Biochemist: The target is a bacterial plasmid stabilization protein: MKIVFLESSAPDVAWFRFYYQSVFPDGARRAGLQFKALQTTLAANPYAGHPSDTGRDVRELFIPRTPFTLIYRVTPQQIEVLRLWDTRRGDTF

The starting binder is a nanobody, numbered sequentially along its chain: QVQLVESGGGSVQAGGSLRLSCAASGRTLSFYDMAWFRQAPGKERENVAVINWDGDRTYYAESVKGRFTISRDNAKNTVYLQMNSLKPEDTAVYYCAADFLGLYITTDESDYDYWGQGTQVTVSS

Here is the predicted structure of the unmutated complex.
């Protein structure tokens, strides 16, 4: 199933990339590999995440060994990533 | 699902210059680290240059350092390779490649998710 990053996730993606390029570059290779593997898993298993308290039909899937979680929904056509949330920011999404 | 189309290839005398363009459609290039690769006849494909998503970090293969410049214009959804002081050894098919949400500069072609069809560059003596 196709994965689409919605415009709502654009600031999160910018922070995610900045974090690994500037704040924690030593973790960038591992995080990149884990993120690509997670996208492959999610594309094959759209319901791999767990239901979120933040909204109806919203699911969460943690990126292992990072502070980041995909906040997404499944539609008949595609997986839609709403947020790429840095969990250290608290519950502001 | 970005589509990449290279242009600007052609024939040039040694010492000349060419500018390659890689136009993207389907998605904005701001989600991608971008690279140029090349493959000469009978050789393995090799990295030429890499530019990160916002353009502030670059990498060049030693064989092209000081002669080639990679740049991007995210507003035009395009990546460029300015090639100066061309040598016969630069003769190859040049490919534009994209690494979706890349987190580090990489020269490994297996890290690049999407590829153009290539443009031929021929440098004569």
């Amino acid at each position: 199933m196709k994965i689409v990053f919605l415009e709502s996730s654009a600031p999160d993606v910018a922070w995610f990339r900045f974090y690994y390029q500037s704040v924690f570059p030593d973790g960038a290779r591992r995080a990149g590999l884990q993120f690509k593997a997670l996208q492959t898993t999610l594309a094959a298993n759209p319901y791999a995440g767990h239901p979120s308290d933040t909204g109806r039909d919203v699911r969460e899937l943690f990126i292992p060994r990072t502070p980041f979680t995909l906040i997404y929904r499944v539609t008949p056509q595609q997986i839609e990533v709403l947020r790429l949330w840095d969990t250290r920011r608290g519950d502001t999404f | 699902q970005v589509q990449l189309v290279e242009s600007g290839g052609g024939s040039v005398q040694a010492g000349g210059s060419l500018r390659l363009s890689c136009a993207a459609s389907g998605r904005t290039l701001s989600f991608y680290d971008m690279a140029w690769f090349r493959q000469a006849p009978g050789k393995e494909r090799e990295n030429v240059a890499v530019i990160n998503w916002d353009g502030d970090r670059t990498y060049y293969a030693e064989s092209v350092k000081g002669r080639f410049t990679i740049s991007r214009d995210n507003a035009k959804n395009t990546v460029y390779l300015q090639m100066n002081s061309l040598k016969p050894e630069d003769t190859a098919v040049y490919y534009c490649a994209a690494d979706f949400l890349g987190l580090y500069i990489t020269t490994d072609e297996s890290d690049y998710d999407y590829w153009g069809q290539g443009t031929q560059v021929t440098v004569s003596s």

Structural biologist: All structures and binding effects here are computed predictions, not experimental measurements.

Biochemist: What do R27V, D99L and L101I do to the nanobody?

Structural biologist: Predicted affinity rises, and this mutant becomes the baseline. In CDR3, Ile101 keeps leucine's contacts with target Phe5 and Phe35 and adds Val13 and Phe16, perhaps fitting that hydrophobic patch better. Leu99 gives up a salt bridge to target Lys36, and Val27 in CDR1 loses a hydrogen bond to target Ile3.

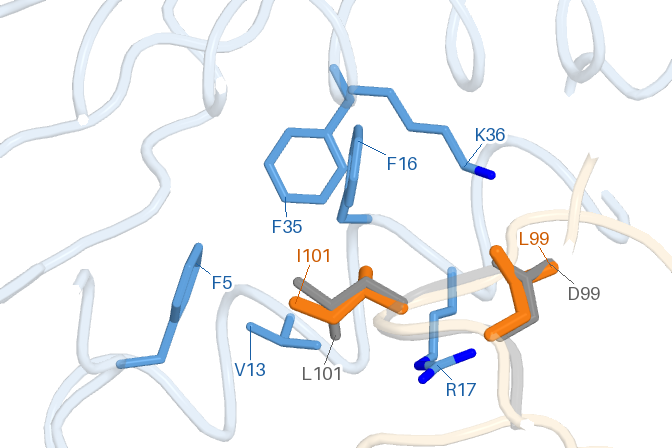
L101I and D99L, with old side chains gray, new ones orange, and target residues including Phe5, Phe35 and Lys36 blue. These views use one predicted model apiece and draw its polar contacts as dashes; a bond that most other predictions lack is treated as absent in the text.

Biochemist: What about adding I101V, Y104W and Y112T?

Structural biologist: The modelled interaction gets stronger, so these CDR3 changes carry forward. Val101 retains target Phe5 and Phe35, and its backbone bonds to Gln39. Trp104 trades tyrosine's hydrogen bond to target Arg29 for packing along Arg29, Gly32 and Leu33, while Thr112 makes no lasting contact. The binder also shifts, bringing its Thr28 against target Glu7, so credit is hard to assign.

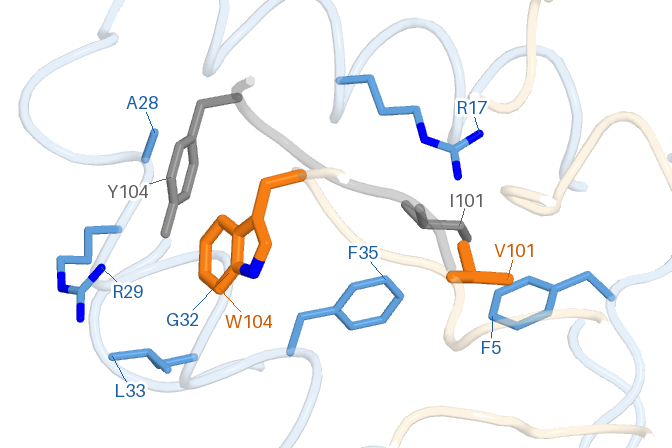
I101V and Y104W beside target Phe5, Arg29, Leu33 and Phe35.

Biochemist: How do T28A, Y32I and Y114H fare?

Structural biologist: Computed binding goes down sharply, and the mutant cannot be placed reliably. In the baseline, binder Thr28 hydrogen-bonds to target Glu7, Tyr32 grazes target Ile3 and Phe5, and Tyr114 engages target Lys2 and Ile3. Disturbing several contacts along this stretch may be too much.

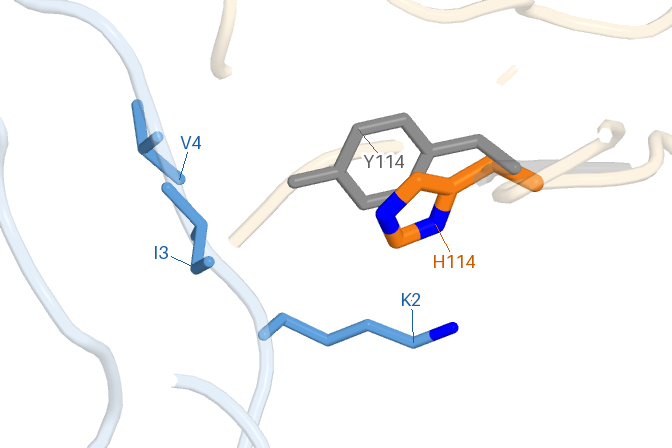
Y114H laid onto the baseline pose, near target Lys2, Ile3 and Val4.

Biochemist: And T28S, F31L and Y32F, all in CDR1?

Structural biologist: Together they are predicted to be very harmful. Ser28 loses the hydrogen bond to target Glu7, Leu31 no longer reaches target Leu6 and Ser9, and Phe32 has no stable contact. Each change is conservative, but the losses may add up.

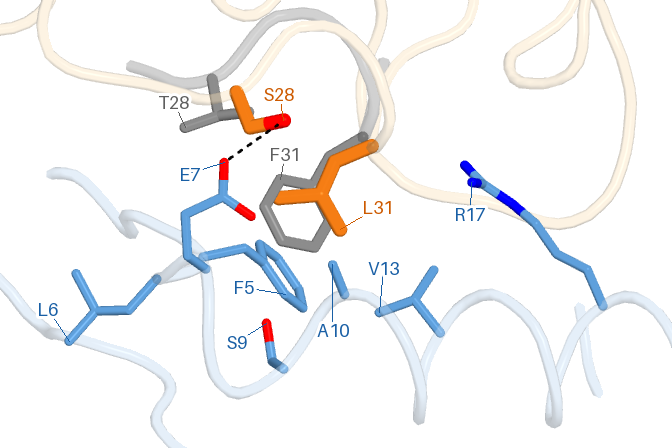
F31L and T28S beside target Phe5, Leu6, Glu7 and Ser9.

Biochemist: What happens with T28M, L103K and Y114F?

Structural biologist: Predicted affinity falls steeply, leaving no trustworthy pose. Binder Leu103 normally nestles among target Phe16, Arg17, Tyr20, Ala28, Ala31 and Gly32. Lysine would put a positive charge in a largely nonpolar pocket beside an arginine. That is a plausible cause, though the other changes may contribute.

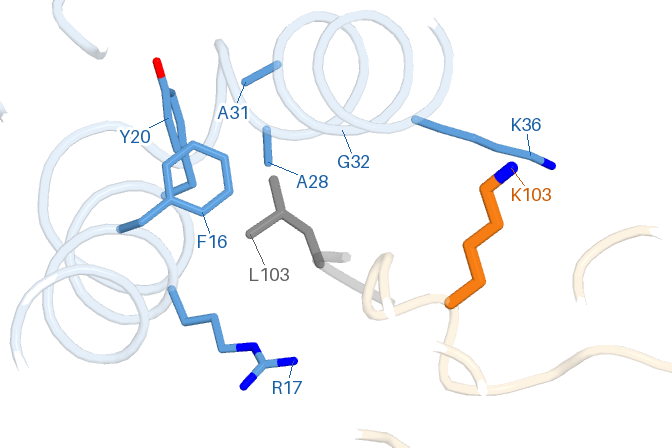
L103K laid onto the baseline pose, among target Phe16, Arg17 and Tyr20.

Biochemist: What does pairing F31L with Y114E give?

Structural biologist: Computed binding is about level, so the baseline stays. Leu31 again loses target Leu6 and Ser9, while Glu114 replaces tyrosine's contacts with a salt bridge to target Lys2. Binder Tyr32 now rests against target Phe5 and hydrogen-bonds to its backbone, which may compensate.

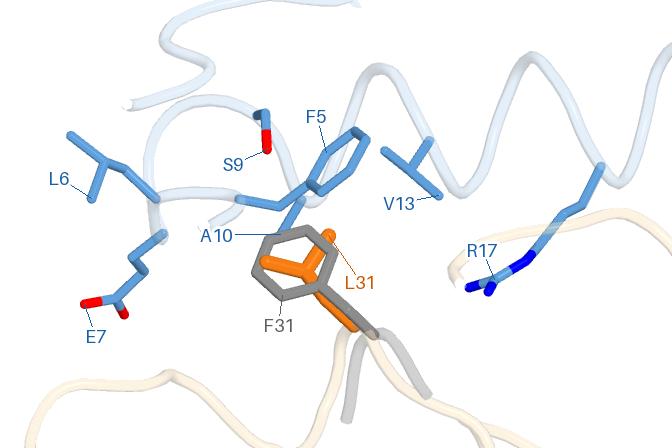
F31L beside target Phe5, Ala10 and Val13.

Biochemist: How about V101L, L103W and D111Q?

Structural biologist: This mutant underperforms badly in silico, and its placement is uncertain. Tryptophan may be too bulky for the pocket that holds binder Leu103. Leu101 also adds bulk near target Phe5 and Phe35, and Gln111 lacks the charge for aspartate's salt bridge to target Lys36.

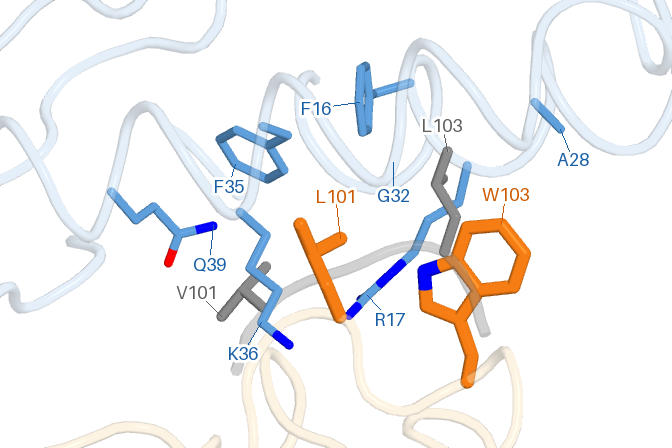
L103W and V101L laid onto the baseline pose, near target Phe16, Gly32 and Phe35.

Biochemist: What comes of T28Y, W104Y and Y114E?

Structural biologist: The modelled interaction gets weaker. Tyr104 returns to target Ala28 and Arg29, and the pose shifts. Tyr28 only brushes target Glu7, Glu114 forms no salt bridge this time, and binder Phe31 loses target Leu6 and Ser9. A restored salt bridge from binder Asp33 to target Arg17 apparently does not make up the difference.

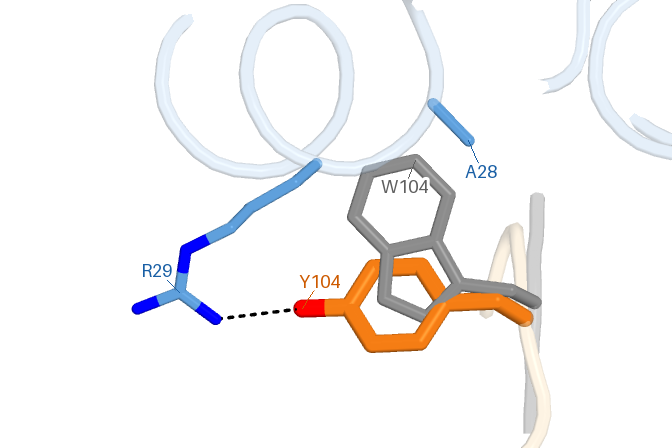
W104Y near target Ala28 and Arg29, with the old binder laid onto the new pose.

Biochemist: And F31M, Y32F and Y114T?

Structural biologist: Predicted affinity falls a long way. Met31 keeps target Phe5 and Ala10 but loses Leu6, Ser9 and Val13, although Thr114 still engages target Lys2. Phe32 is again out of contact. Both mutants carrying Y32F fare poorly, hinting that the tyrosine hydroxyl matters, though neither isolates it.

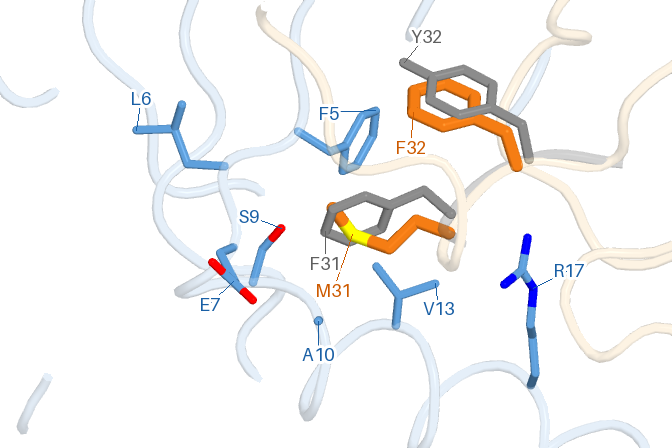
F31M and Y32F beside target Phe5, Leu6, Ala10 and Val13.

Biochemist: What is the effect of F31W with F100S?

Structural biologist: Computed binding goes far down, with no dependable pose. Binder Phe31 fits against target Phe5, Leu6, Ser9, Ala10 and Val13, where a larger ring may lack room. In CDR3, serine also removes the ring that Phe100 lays against target Lys36.

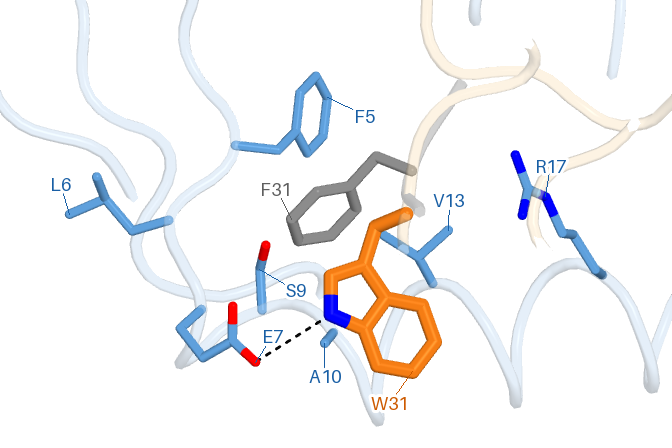
F31W among target Phe5, Ser9, Ala10 and Val13.

Biochemist: How do T28Y and D111T compare with the baseline?

Structural biologist: They are predicted to be harmless, but bring no gain and are not kept. Tyr28 hydrogen-bonds to target Glu7 and lies against it, as threonine does. Thr111 loses the salt bridge to target Lys36, suggesting that this charge pair is dispensable.

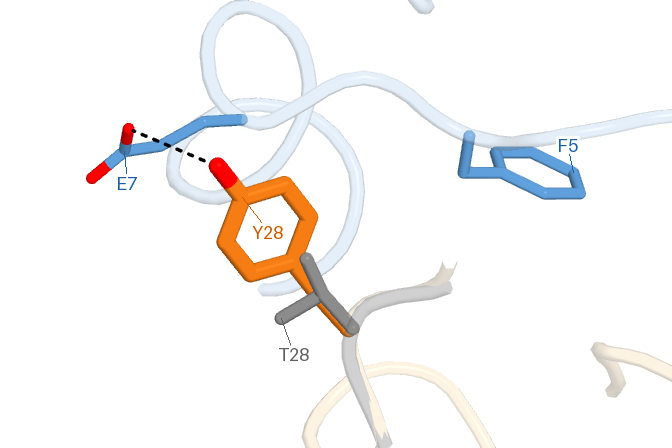
T28Y beside target Phe5 and Glu7.

Biochemist: What about F31Y, V101S and W104R?

Structural biologist: The modelled interaction gets much weaker, and no clear arrangement emerges. Tyr31 and Ser101 would bring hydroxyls to the nonpolar surfaces around target Phe5, while Arg104 would put a like charge near target Arg29. Any of these could be costly.

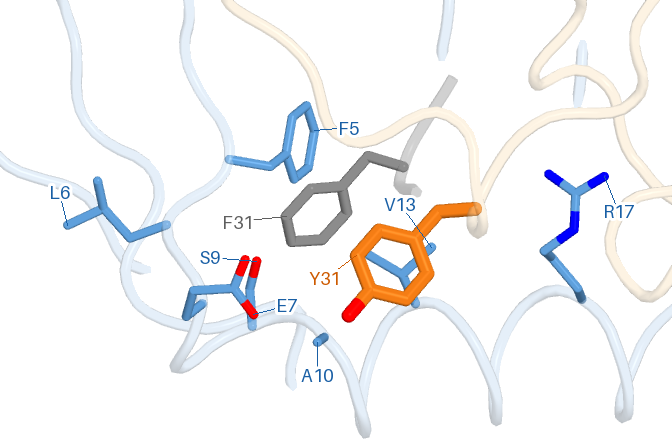
F31Y near target Phe5, Leu6, Ala10 and Val13.

Biochemist: Where do F31I and D113K leave things?

Structural biologist: Predicted affinity hardly moves, and the baseline stands. Ile31 covers target Phe5, Ala10 and Val13, as leucine does. In CDR3, Lys113 loses a backbone hydrogen bond to target Lys2 and only skims Gln39. Binder Tyr32 again bonds to the backbone of target Phe5, possibly offsetting its smaller neighbour.

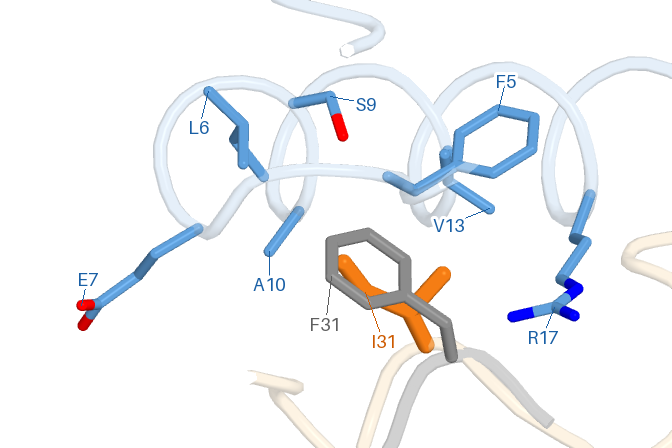
F31I beside target Phe5, Ala10 and Val13.

Biochemist: What do W104T and Y114V do?

Structural biologist: This mutant outperforms the baseline in silico and replaces it. Thr104 gives up tryptophan's packing, and its backbone hydrogen-bonds to target Lys36. Val114 still touches target Lys2 but loses the bond to Ile3. Binder Tyr32 now bonds to the backbone of target Ile3 and Phe5, and the binder's framework Val2 meets Lys2. Smaller side chains may let the binder settle against this strand, though neither change is tested alone.

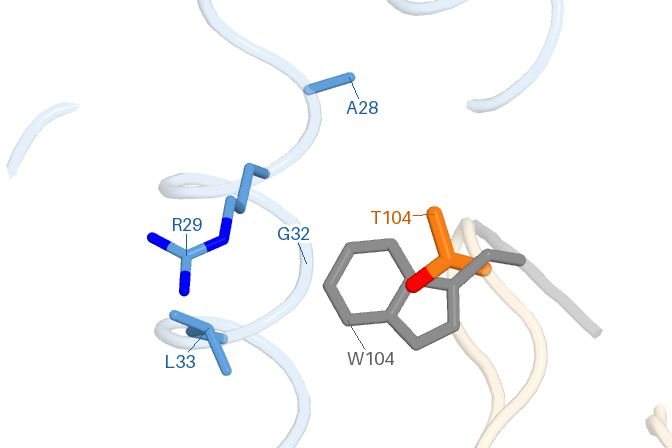
W104T near target Ala28, Arg29, Gly32 and Leu33.

Biochemist: And G26S, F31Y and V114L?

Structural biologist: They are predicted to be strongly harmful, leaving the pose unresolved. In the baseline, binder Gly26 lightly touches target Val4, and Val114 contacts target Lys2. F31Y again accompanies a large drop, consistent with a site that has little room for a hydroxyl, but its share is unknown.

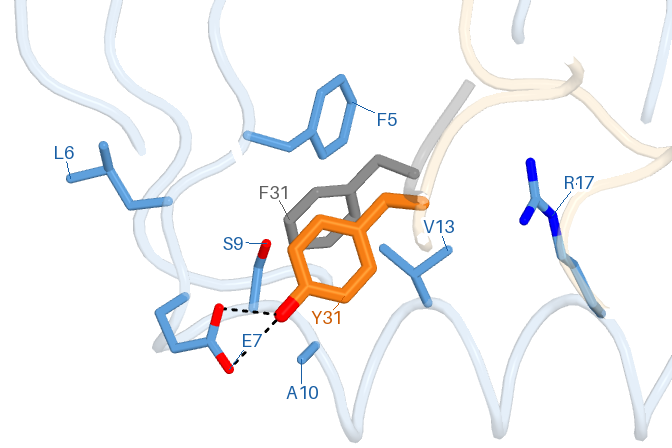
F31Y among target Phe5, Ser9, Ala10 and Val13.

Biochemist: How does F100L with L103Y turn out?

Structural biologist: Computed binding goes down heavily, with no reliable structure to inspect. Binder Phe100 lies against target Gln39 and Thr40 in the baseline, and leucine may cover them less well. Tyr103 would push a longer, polar-tipped side chain into leucine's pocket, which probably suits it poorly.

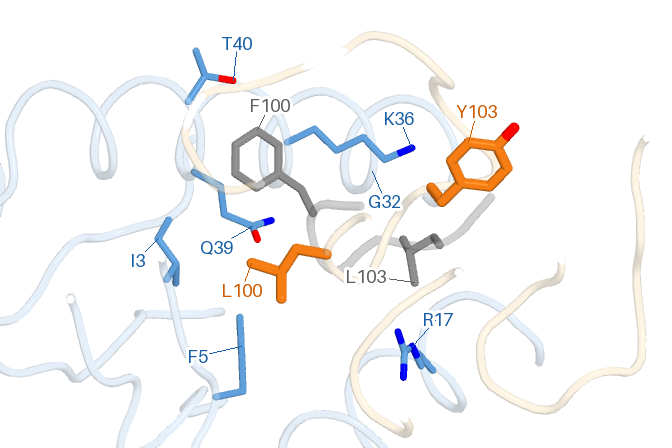
L103Y and F100L laid onto the baseline pose, near target Arg17, Gly32, Gln39 and Thr40.

Biochemist: Which design is best overall?

Structural biologist: The baseline that gains W104T and Y114V. It differs from the start by R27V, D99L, L101V, Y104T, Y112T and Y114V, with far higher predicted affinity and a confidently modelled interface.

Its sequence is: QVQLVESGGGSVQAGGSLRLSCAASGVTLSFYDMAWFRQAPGKERENVAVINWDGDRTYYAESVKGRFTISRDNAKNTVYLQMNSLKPEDTAVYYCAALFVGLTITTDESDTDVWGQGTQVTVSS

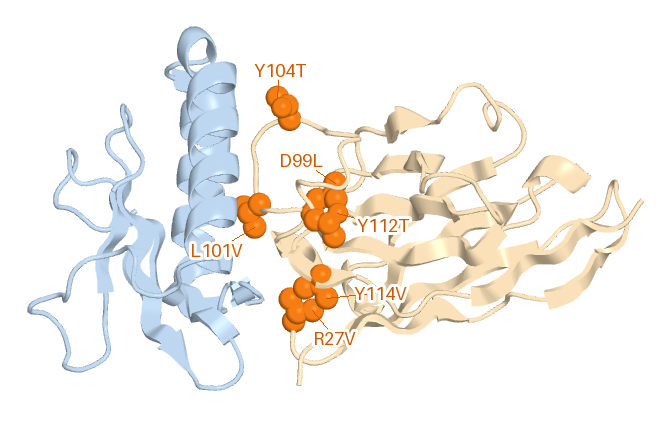
The final complex, with the target pale blue, the binder pale orange, and side chains that differ from the start as orange spheres.

Biochemist: So what does this target want from a binder?

Structural biologist: The predictions favor well-fitted hydrophobic side chains at the centre: binder Leu103 in the pocket by target Phe16 and Tyr20, Val101 against target Phe5 and Phe35, and Phe31 against target Phe5, Ala10 and Val13. Leucine or isoleucine at 31 is tolerated in some combinations. Binder Phe100 covers target Gln39 and Thr40, while target Arg17 is held by binder Trp53 and the backbones of Phe31 and Gly102.

Along the target's N-terminal stretch, they favor hydrogen bonds, from binder Tyr32 and Asp113 to its backbone and from Thr28 to its Glu7. Compact residues at binder positions 104 and 114 work well together, and salt bridges to target Lys36 appear optional.

They argue against charge or large rings at binder position 103, anything bigger than phenylalanine at 31, and replacing Tyr32 or Phe100. Every mutant combines changes, so these preferences remain inferences.